The target is a TetR-like C-terminal domain-containing protein from Streptomyces.

Target sequence: MFGNKAGLLSSLYEEAVRLFVARLAAIHPTDNPANDVIRLGLAYRDYAVANPYLYAVLFSDRTVRCRSESDRPREVVEAYRPLVDAVRRGQRAGQFSSASAPEVIALSVWGTAHGLVSLVLSGNEPSELAVADCYERTLRALVAGWREEGRVPAFVDVT

Starting nanobody, numbered sequentially along the chain: QVQLVESGGGLVQAGGSLRLSCAASGSIGIIDLMGWYRQAPGKQRDFLAVIDSDGATYYADSVKGRFTISRDNAKNTAYLQMNSLKVEDTAVYYCAAVEEYDDDSDYWGQGTQVTVSS

Here is the predicted structure of the unmutated complex.
């Protein structure tokens, strides 16, 4: 009996976070921040495909307690920071609109990546469309959309 | 109330193999996760491998390719096959388990010594 709070599920969660942070940290900034965002999105997919069990653990309801009890606050948020930083650099370079906070743009990228990857790993892909065929293309379209913010037609105002 | 008993430890030469067993008893429900850790003298406990009731596995990088976890659900027993052993693998090896729907409690064995000589 070791008498500590670290359990098997907590150990898996910490390992999932460690590998996730390490994979994204290996994507070093370049002179092309918009491309760096795409590279981070590709690294996200590569992590999930190579480690489907750990990826599931990151988002499992069973690890909610592990996330709230961690002595190392917000390690998942630290993996998110390279994405925010890349967006911020892209805004300074004129590659993304400055009308939205870089966190908003980064969250849209993360949410899209998560959704596509989760469809693959849960076996819920449409049979006529594989995420492998459209993942990078979808991320690039999203980045282009944030570059063009303010130049697209406004949605209908129902006020 | 779940009790875990490890066995199969011992002395082995570098490059050799050992198979550890972890038998669980006293479980009222399904044992969801079974896993292995090790602790060398003066070191923190290291996670090694885990297997769920459906047979899905995960391995720490330090043992991936050399160690294989498996389980026999009928016997509530997990196994750790350790190949290509190195002196650095010398440690006390511990089994852990989590019951389905009881995420607040891990069960731990007493440990079994593995010693790898050069």

All the structures and binding effects described here are computed predictions, not measurements.

Round 1. Claim: A96→L, at the base of the nanobody's CDR3 loop, improves on the starting design's predicted binding. Agree or disagree?

Result: Disagree; it is predicted to bind worse. A96 only grazes the target's L8, and with leucine there the complex cannot be modelled reliably. There may be too little room for a larger side chain. Alanine stays.

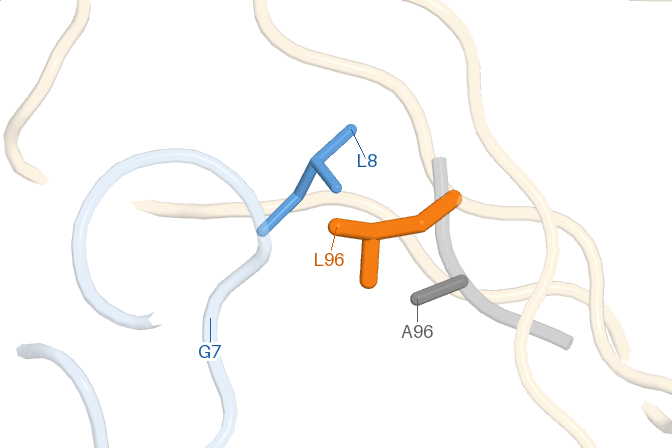
A96→L beside target G7 and L8, with the old side chain in gray, the new one in orange and target residues in blue. Each close-up shows one of several predicted models, with close polar atoms joined by dashes; only those that persist from model to model count as bonds in the text.

Round 2. True or false: G35→M, in CDR1, is predicted to outperform the running best?

Result: False, it is expected to underperform. G35 also brushes target L8, and the methionine variant finds no convincing placement. Glycine's lack of a side chain probably leaves space that this target leucine needs, and G35 is kept.

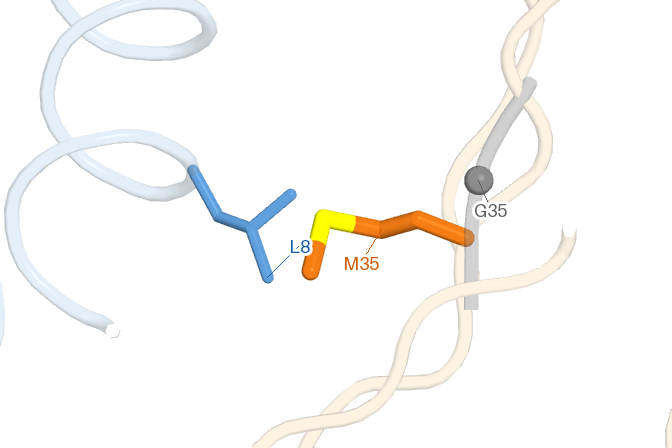
G35→M next to target L8.

Round 3. Quick question: do D32→E in CDR1 and V50→Q in CDR2 improve predicted binding?

Result: No, predicted binding is worse, and both are dropped. D32 forms a salt bridge with target R62, while V50 rests against target L8, L12 and Y53. The variant's position is uncertain. Glutamate preserves the charge, so polar glutamine in a greasy patch is the likelier culprit, though the pair leaves that open.

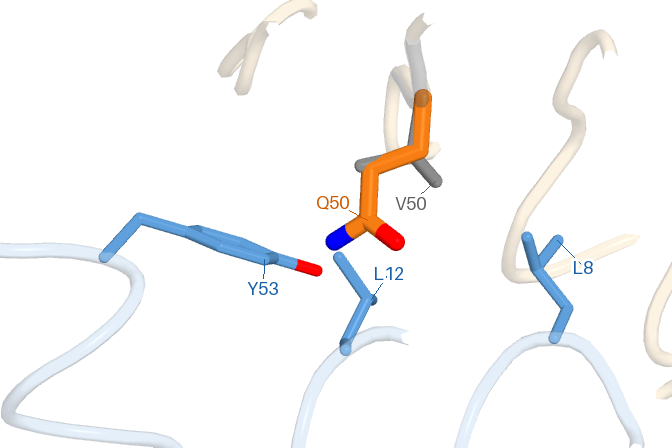
V50→Q with target L8, L12 and Y53, the variant laid onto the earlier design's pose.

Round 4. What does Y58→L, in CDR2, do to predicted affinity?

Result: Predicted affinity decreases. Y58 lies against target E15, L19 and L54 and hydrogen-bonds to E15. Leucine is hydrophobic but offers neither the broad ring nor the hydroxyl, which may be why no dependable binding mode emerges. Tyrosine stays.

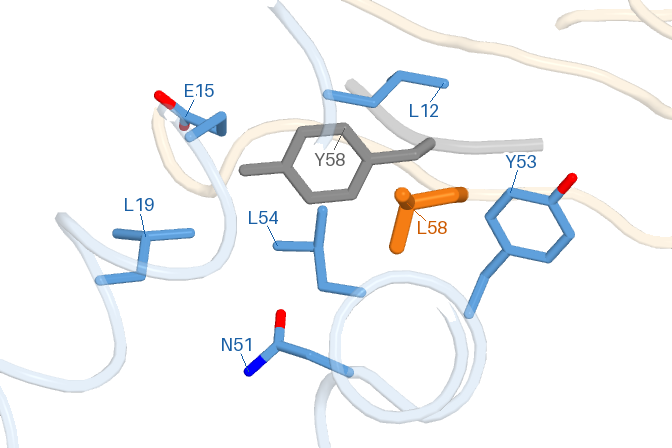
Y58→L among target L12, E15, L19, N51, Y53 and L54.

Round 5. Your verdict on A56→L with Y58→F, both in CDR2: a help, a hindrance or neither for predicted binding?

Result: Neither, really; the prediction is about level, and the pair is not kept. L56 leans on target Y53 as alanine does. F58 gives up the hydrogen bond but still meets target E15, L19 and L54, and adds L12. Elsewhere, binder D106 loses its packing against target L8. The ring at 58 may matter more than its hydroxyl, although L56 could be masking a cost.

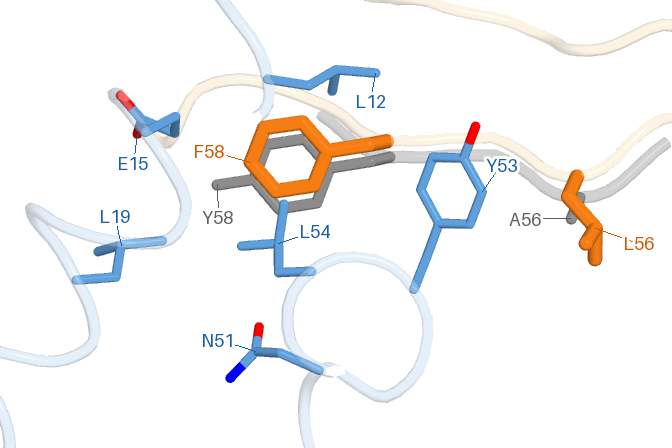
Y58→F and A56→L with target L12, E15, L19, N51, Y53 and L54.

Round 6. Claim: D106→L, in CDR3, makes a better predicted binder than the running best. Agree or disagree?

Result: Disagree; modelled binding is worse. D106 sits against target G7 and L8 and hydrogen-bonds to the L8 backbone. A leucine side chain cannot make such a bond, which may explain why the variant has no clear docking position. Aspartate remains.

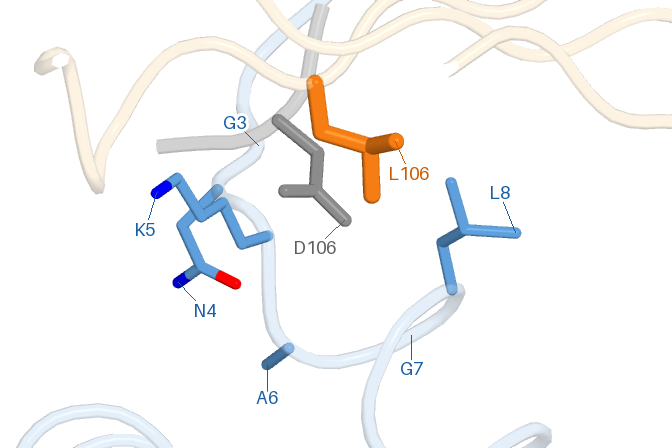
D106→L beside the target stretch from G3 to L8.

Round 7. True or false: T57→L, in CDR2, would beat the running best in predicted binding?

Result: True, it is predicted to bind better. T57 makes no lasting target contact, whereas leucine just reaches target Y53. Binder F47 also gains contact with target E15, and binder Y58 with target L12, so the benefit may come from how the surrounding interface settles. L57 joins the running best.

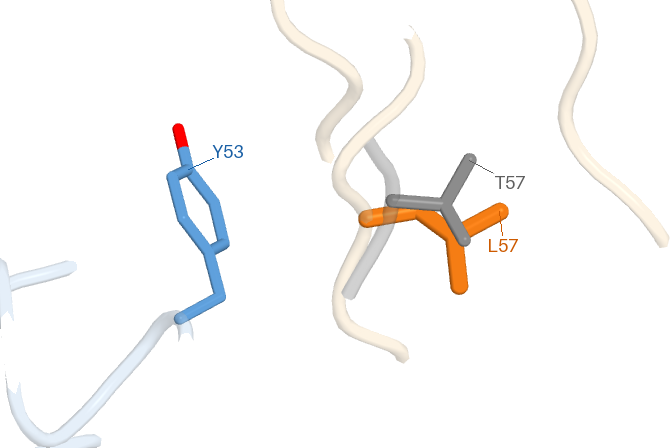
T57→L near target Y53.

Round 8. Quick question: does D52→M, in CDR2, raise predicted binding?

Result: No, predicted binding stays about the same. In the running best, D52 only skims target Y53. Methionine lies more fully against that ring, but the added contact brings no evident benefit, so D52 is retained.

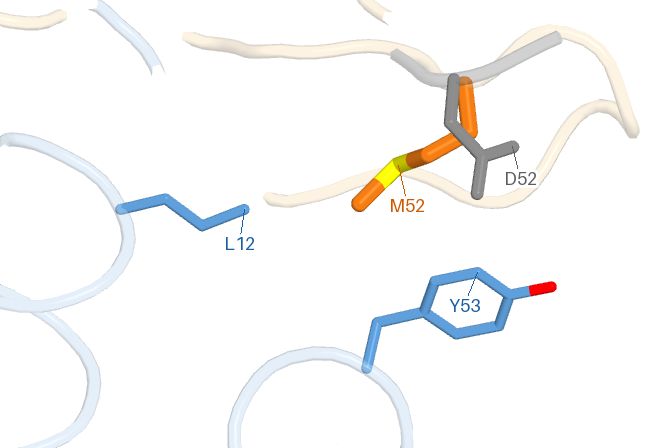
D52→M with target L12 and Y53.

Round 9. How does L57→D affect computed affinity?

Result: Computed affinity decreases. Aspartate loses the light touch on target Y53, and the contacts of binder F47 with target E15 and binder Y58 with target L12 disappear. This reverses the gains of round 7, suggesting that a short, charged side chain cannot support that arrangement. Leucine stays.

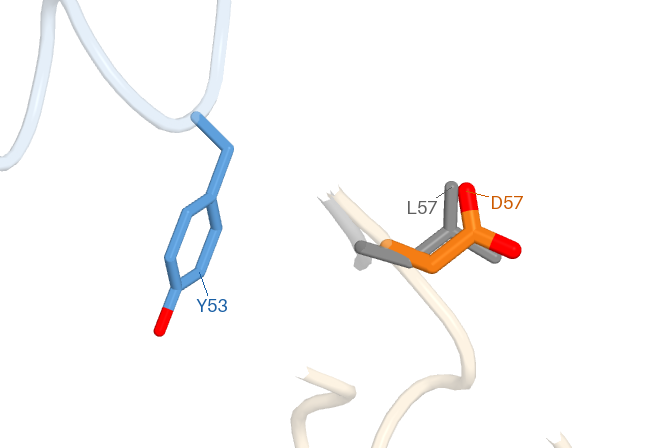
L57→D near target Y53.

Round 10. Is Y58→M a help, a hindrance or neither for predicted binding?

Result: A large hindrance, by the prediction. Y58 now spans target L12, E15, L19 and L54 while hydrogen-bonding to E15, and the methionine variant cannot be placed with confidence. Together with the leucine and phenylalanine results, this points to a need for an aromatic ring. Y58 is kept.

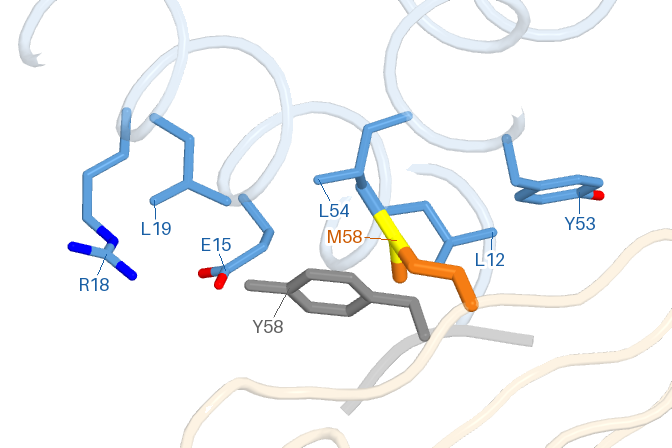
Y58→M among target L12, E15, R18, L19, Y53 and L54.

Round 11. Claim: V50→F with L57→Q, both in CDR2, improves predicted binding. Agree or disagree?

Result: Disagree; the pair is predicted to bind far worse and is discarded. V50 fits against target L8 and L12, and L57 grazes target Y53. The variant yields no trustworthy complex. Phenylalanine may crowd the target's leucines, and glutamine may forfeit the benefit of L57, but their effects cannot be separated.

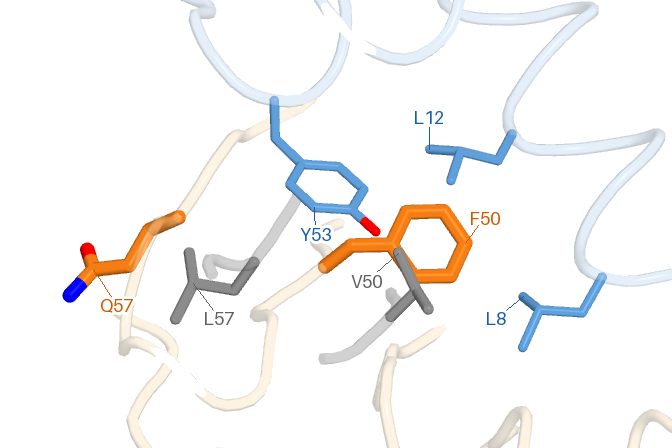
V50→F and L57→Q with target L8, L12 and Y53.

Round 12. True or false: I30→R in CDR1 with D103→Y in CDR3 is expected to outperform the running best?

Result: False, it is expected to underperform, and neither is kept. Position 30 has no steady target contact either way. Y103 still touches target L9 and R62 but loses aspartate's salt bridge to R62, while binder F47 loses contact with target S11 and E15. The missing charge pair is a plausible cause, though R30 may contribute.

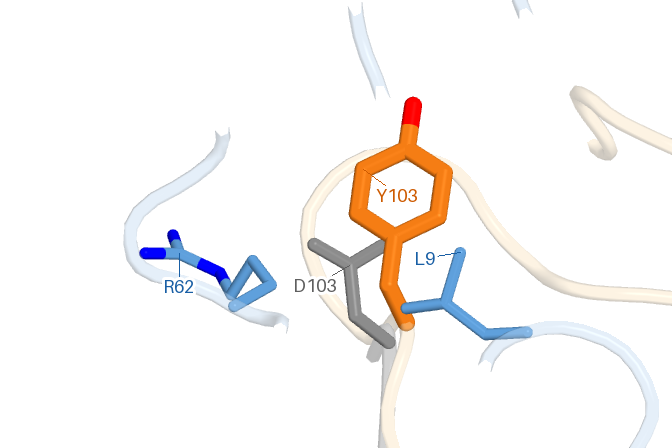
D103→Y with target L9 and R62, the old binder laid onto the new pose.

Round 13. Quick question: do D52→E and A56→R, both in CDR2, strengthen predicted binding?

Result: Yes, predicted binding goes up. Where D52 only brushes target Y53, E52 presses against it, hydrogen-bonds to it and forms a salt bridge with target R62. R56 keeps alanine's contact with target Y53. Glutamate's extra carbon seems to bring its charge within reach of new partners, but neither substitution is tested alone. Both are carried forward.

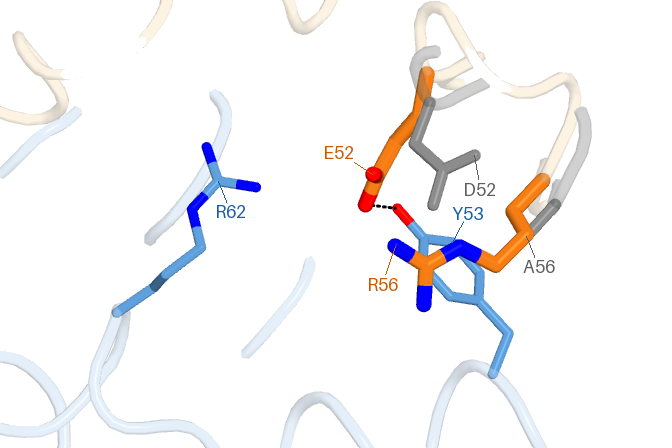
D52→E and A56→R with target Y53 and R62.

Round 14. What do V50→W in CDR2 and D106→Q in CDR3 do to modelled affinity?

Result: Modelled affinity drops sharply, and both are rejected. No reliable bound structure emerges. Tryptophan may be too bulky for valine's place against target L8 and L12. Glutamine, longer than aspartate and neutral, may disturb the fit at target G7 and the hydrogen bond to the L8 backbone. Either or both could be responsible.

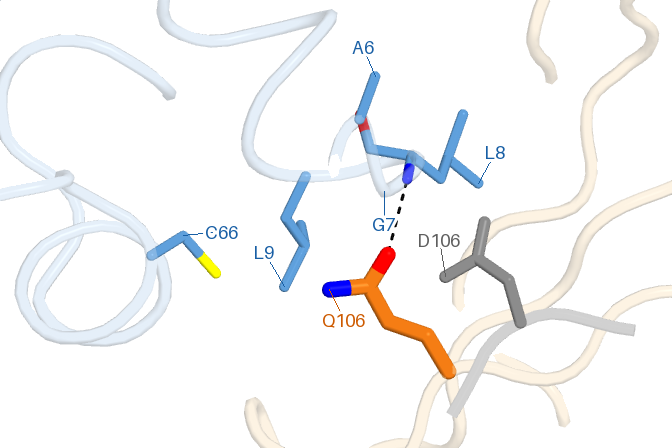
D106→Q with target A6, G7, L8, L9 and C66.

Round 15. Your verdict on G35→P, in CDR1: a help, a hindrance or neither for predicted binding?

Result: A major predicted hindrance. Glycine lightly touches target L8, while the proline variant has no well-defined position. Like methionine, proline adds bulk where space looks scarce, and it may also distort the nanobody's strand. Glycine stays.

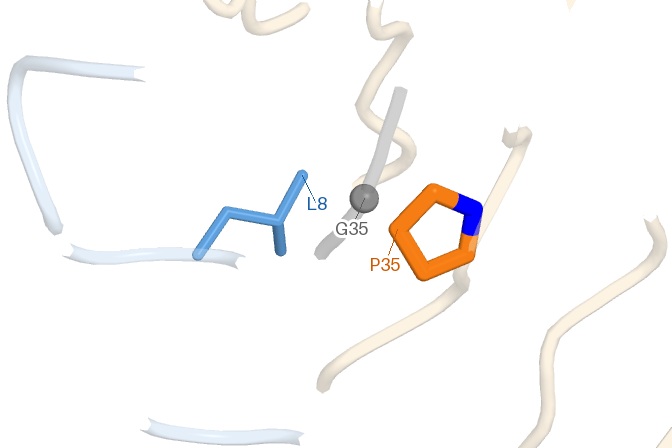
G35→P next to target L8.

Round 16. Claim: S105→V, in CDR3, gives a better predicted binder than the running best. Agree or disagree?

Result: Agree, it is predicted to bind better. Neither serine nor valine makes a persistent target contact, so the contacts do not explain the gain. Valine might steady the loop between binder D104 and D106, but that is conjecture. V105 is carried forward.

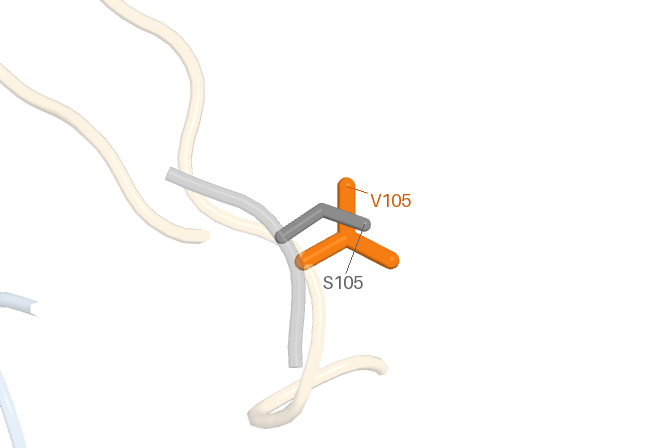
S105→V, with no target residue close enough to be drawn.

Round 17. True or false: L57→V would outperform the running best in predicted binding?

Result: False, it is predicted to bind far worse. Valine loses leucine's slight contact with target Y53, and binder F47 no longer rests against target E15. Leucine's reach or shape seems to matter beyond its greasiness, although these small contact changes hardly account for so large a drop. L57 stays.

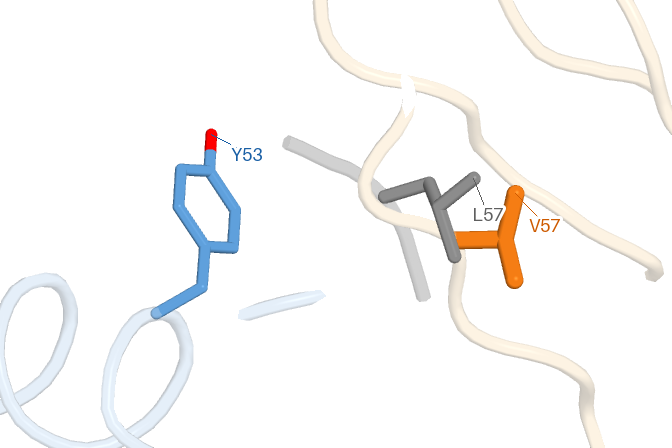
L57→V near target Y53.

The best design overall comes from round 16 and carries D52→E, A56→R, T57→L and S105→V. It is predicted to bind far better than the starting nanobody, with moderate confidence in the modelled interface.

Final sequence: QVQLVESGGGLVQAGGSLRLSCAASGSIGIIDLMGWYRQAPGKQRDFLAVIESDGRLYYADSVKGRFTISRDNAKNTAYLQMNSLKVEDTAVYYCAAVEEYDDDVDYWGQGTQVTVSS

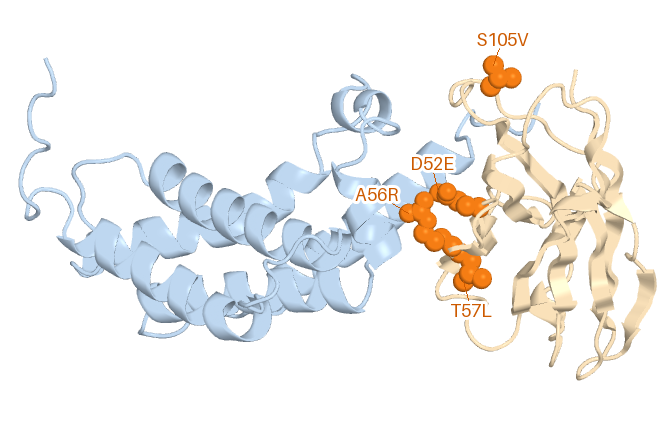
The whole final complex, with the target in pale blue, the binder in pale orange and the side chains that differ from the start as orange spheres.

So what does this target want from a binder? Around its helical leucines L8, L9 and L12, the predictions favor compact hydrophobic side chains, supplied by binder L33, V50, A96 and V98, with glycine at 35. They favor an aromatic ring at binder position 58, covering target L12, E15, L19 and L54. Leucine at binder 57 and valine at 105 are also preferred, despite little or no direct contact.

Around that core, the predictions favor acidic side chains facing the target's arginines. Binder D32, E52 and D103 pair with target R62, binder D104 with target R65, and binder D61 with target R18. Binder E52 and R56, favored as a pair, both meet target Y53, and binder D106 hydrogen-bonds to the target's L8 backbone. The nanobody's framework residues Y37, R45, F47 and Y94 also carry the modelled interface, though no round varies them.

The predictions argue against added bulk at binder positions 35 and 96, nonaromatic replacements at 58, shorter side chains at 57 and leucine at 106. Less certainly, because the evidence comes from paired substitutions, they also disfavor large or polar residues at 50 and losing the negative charge at 103.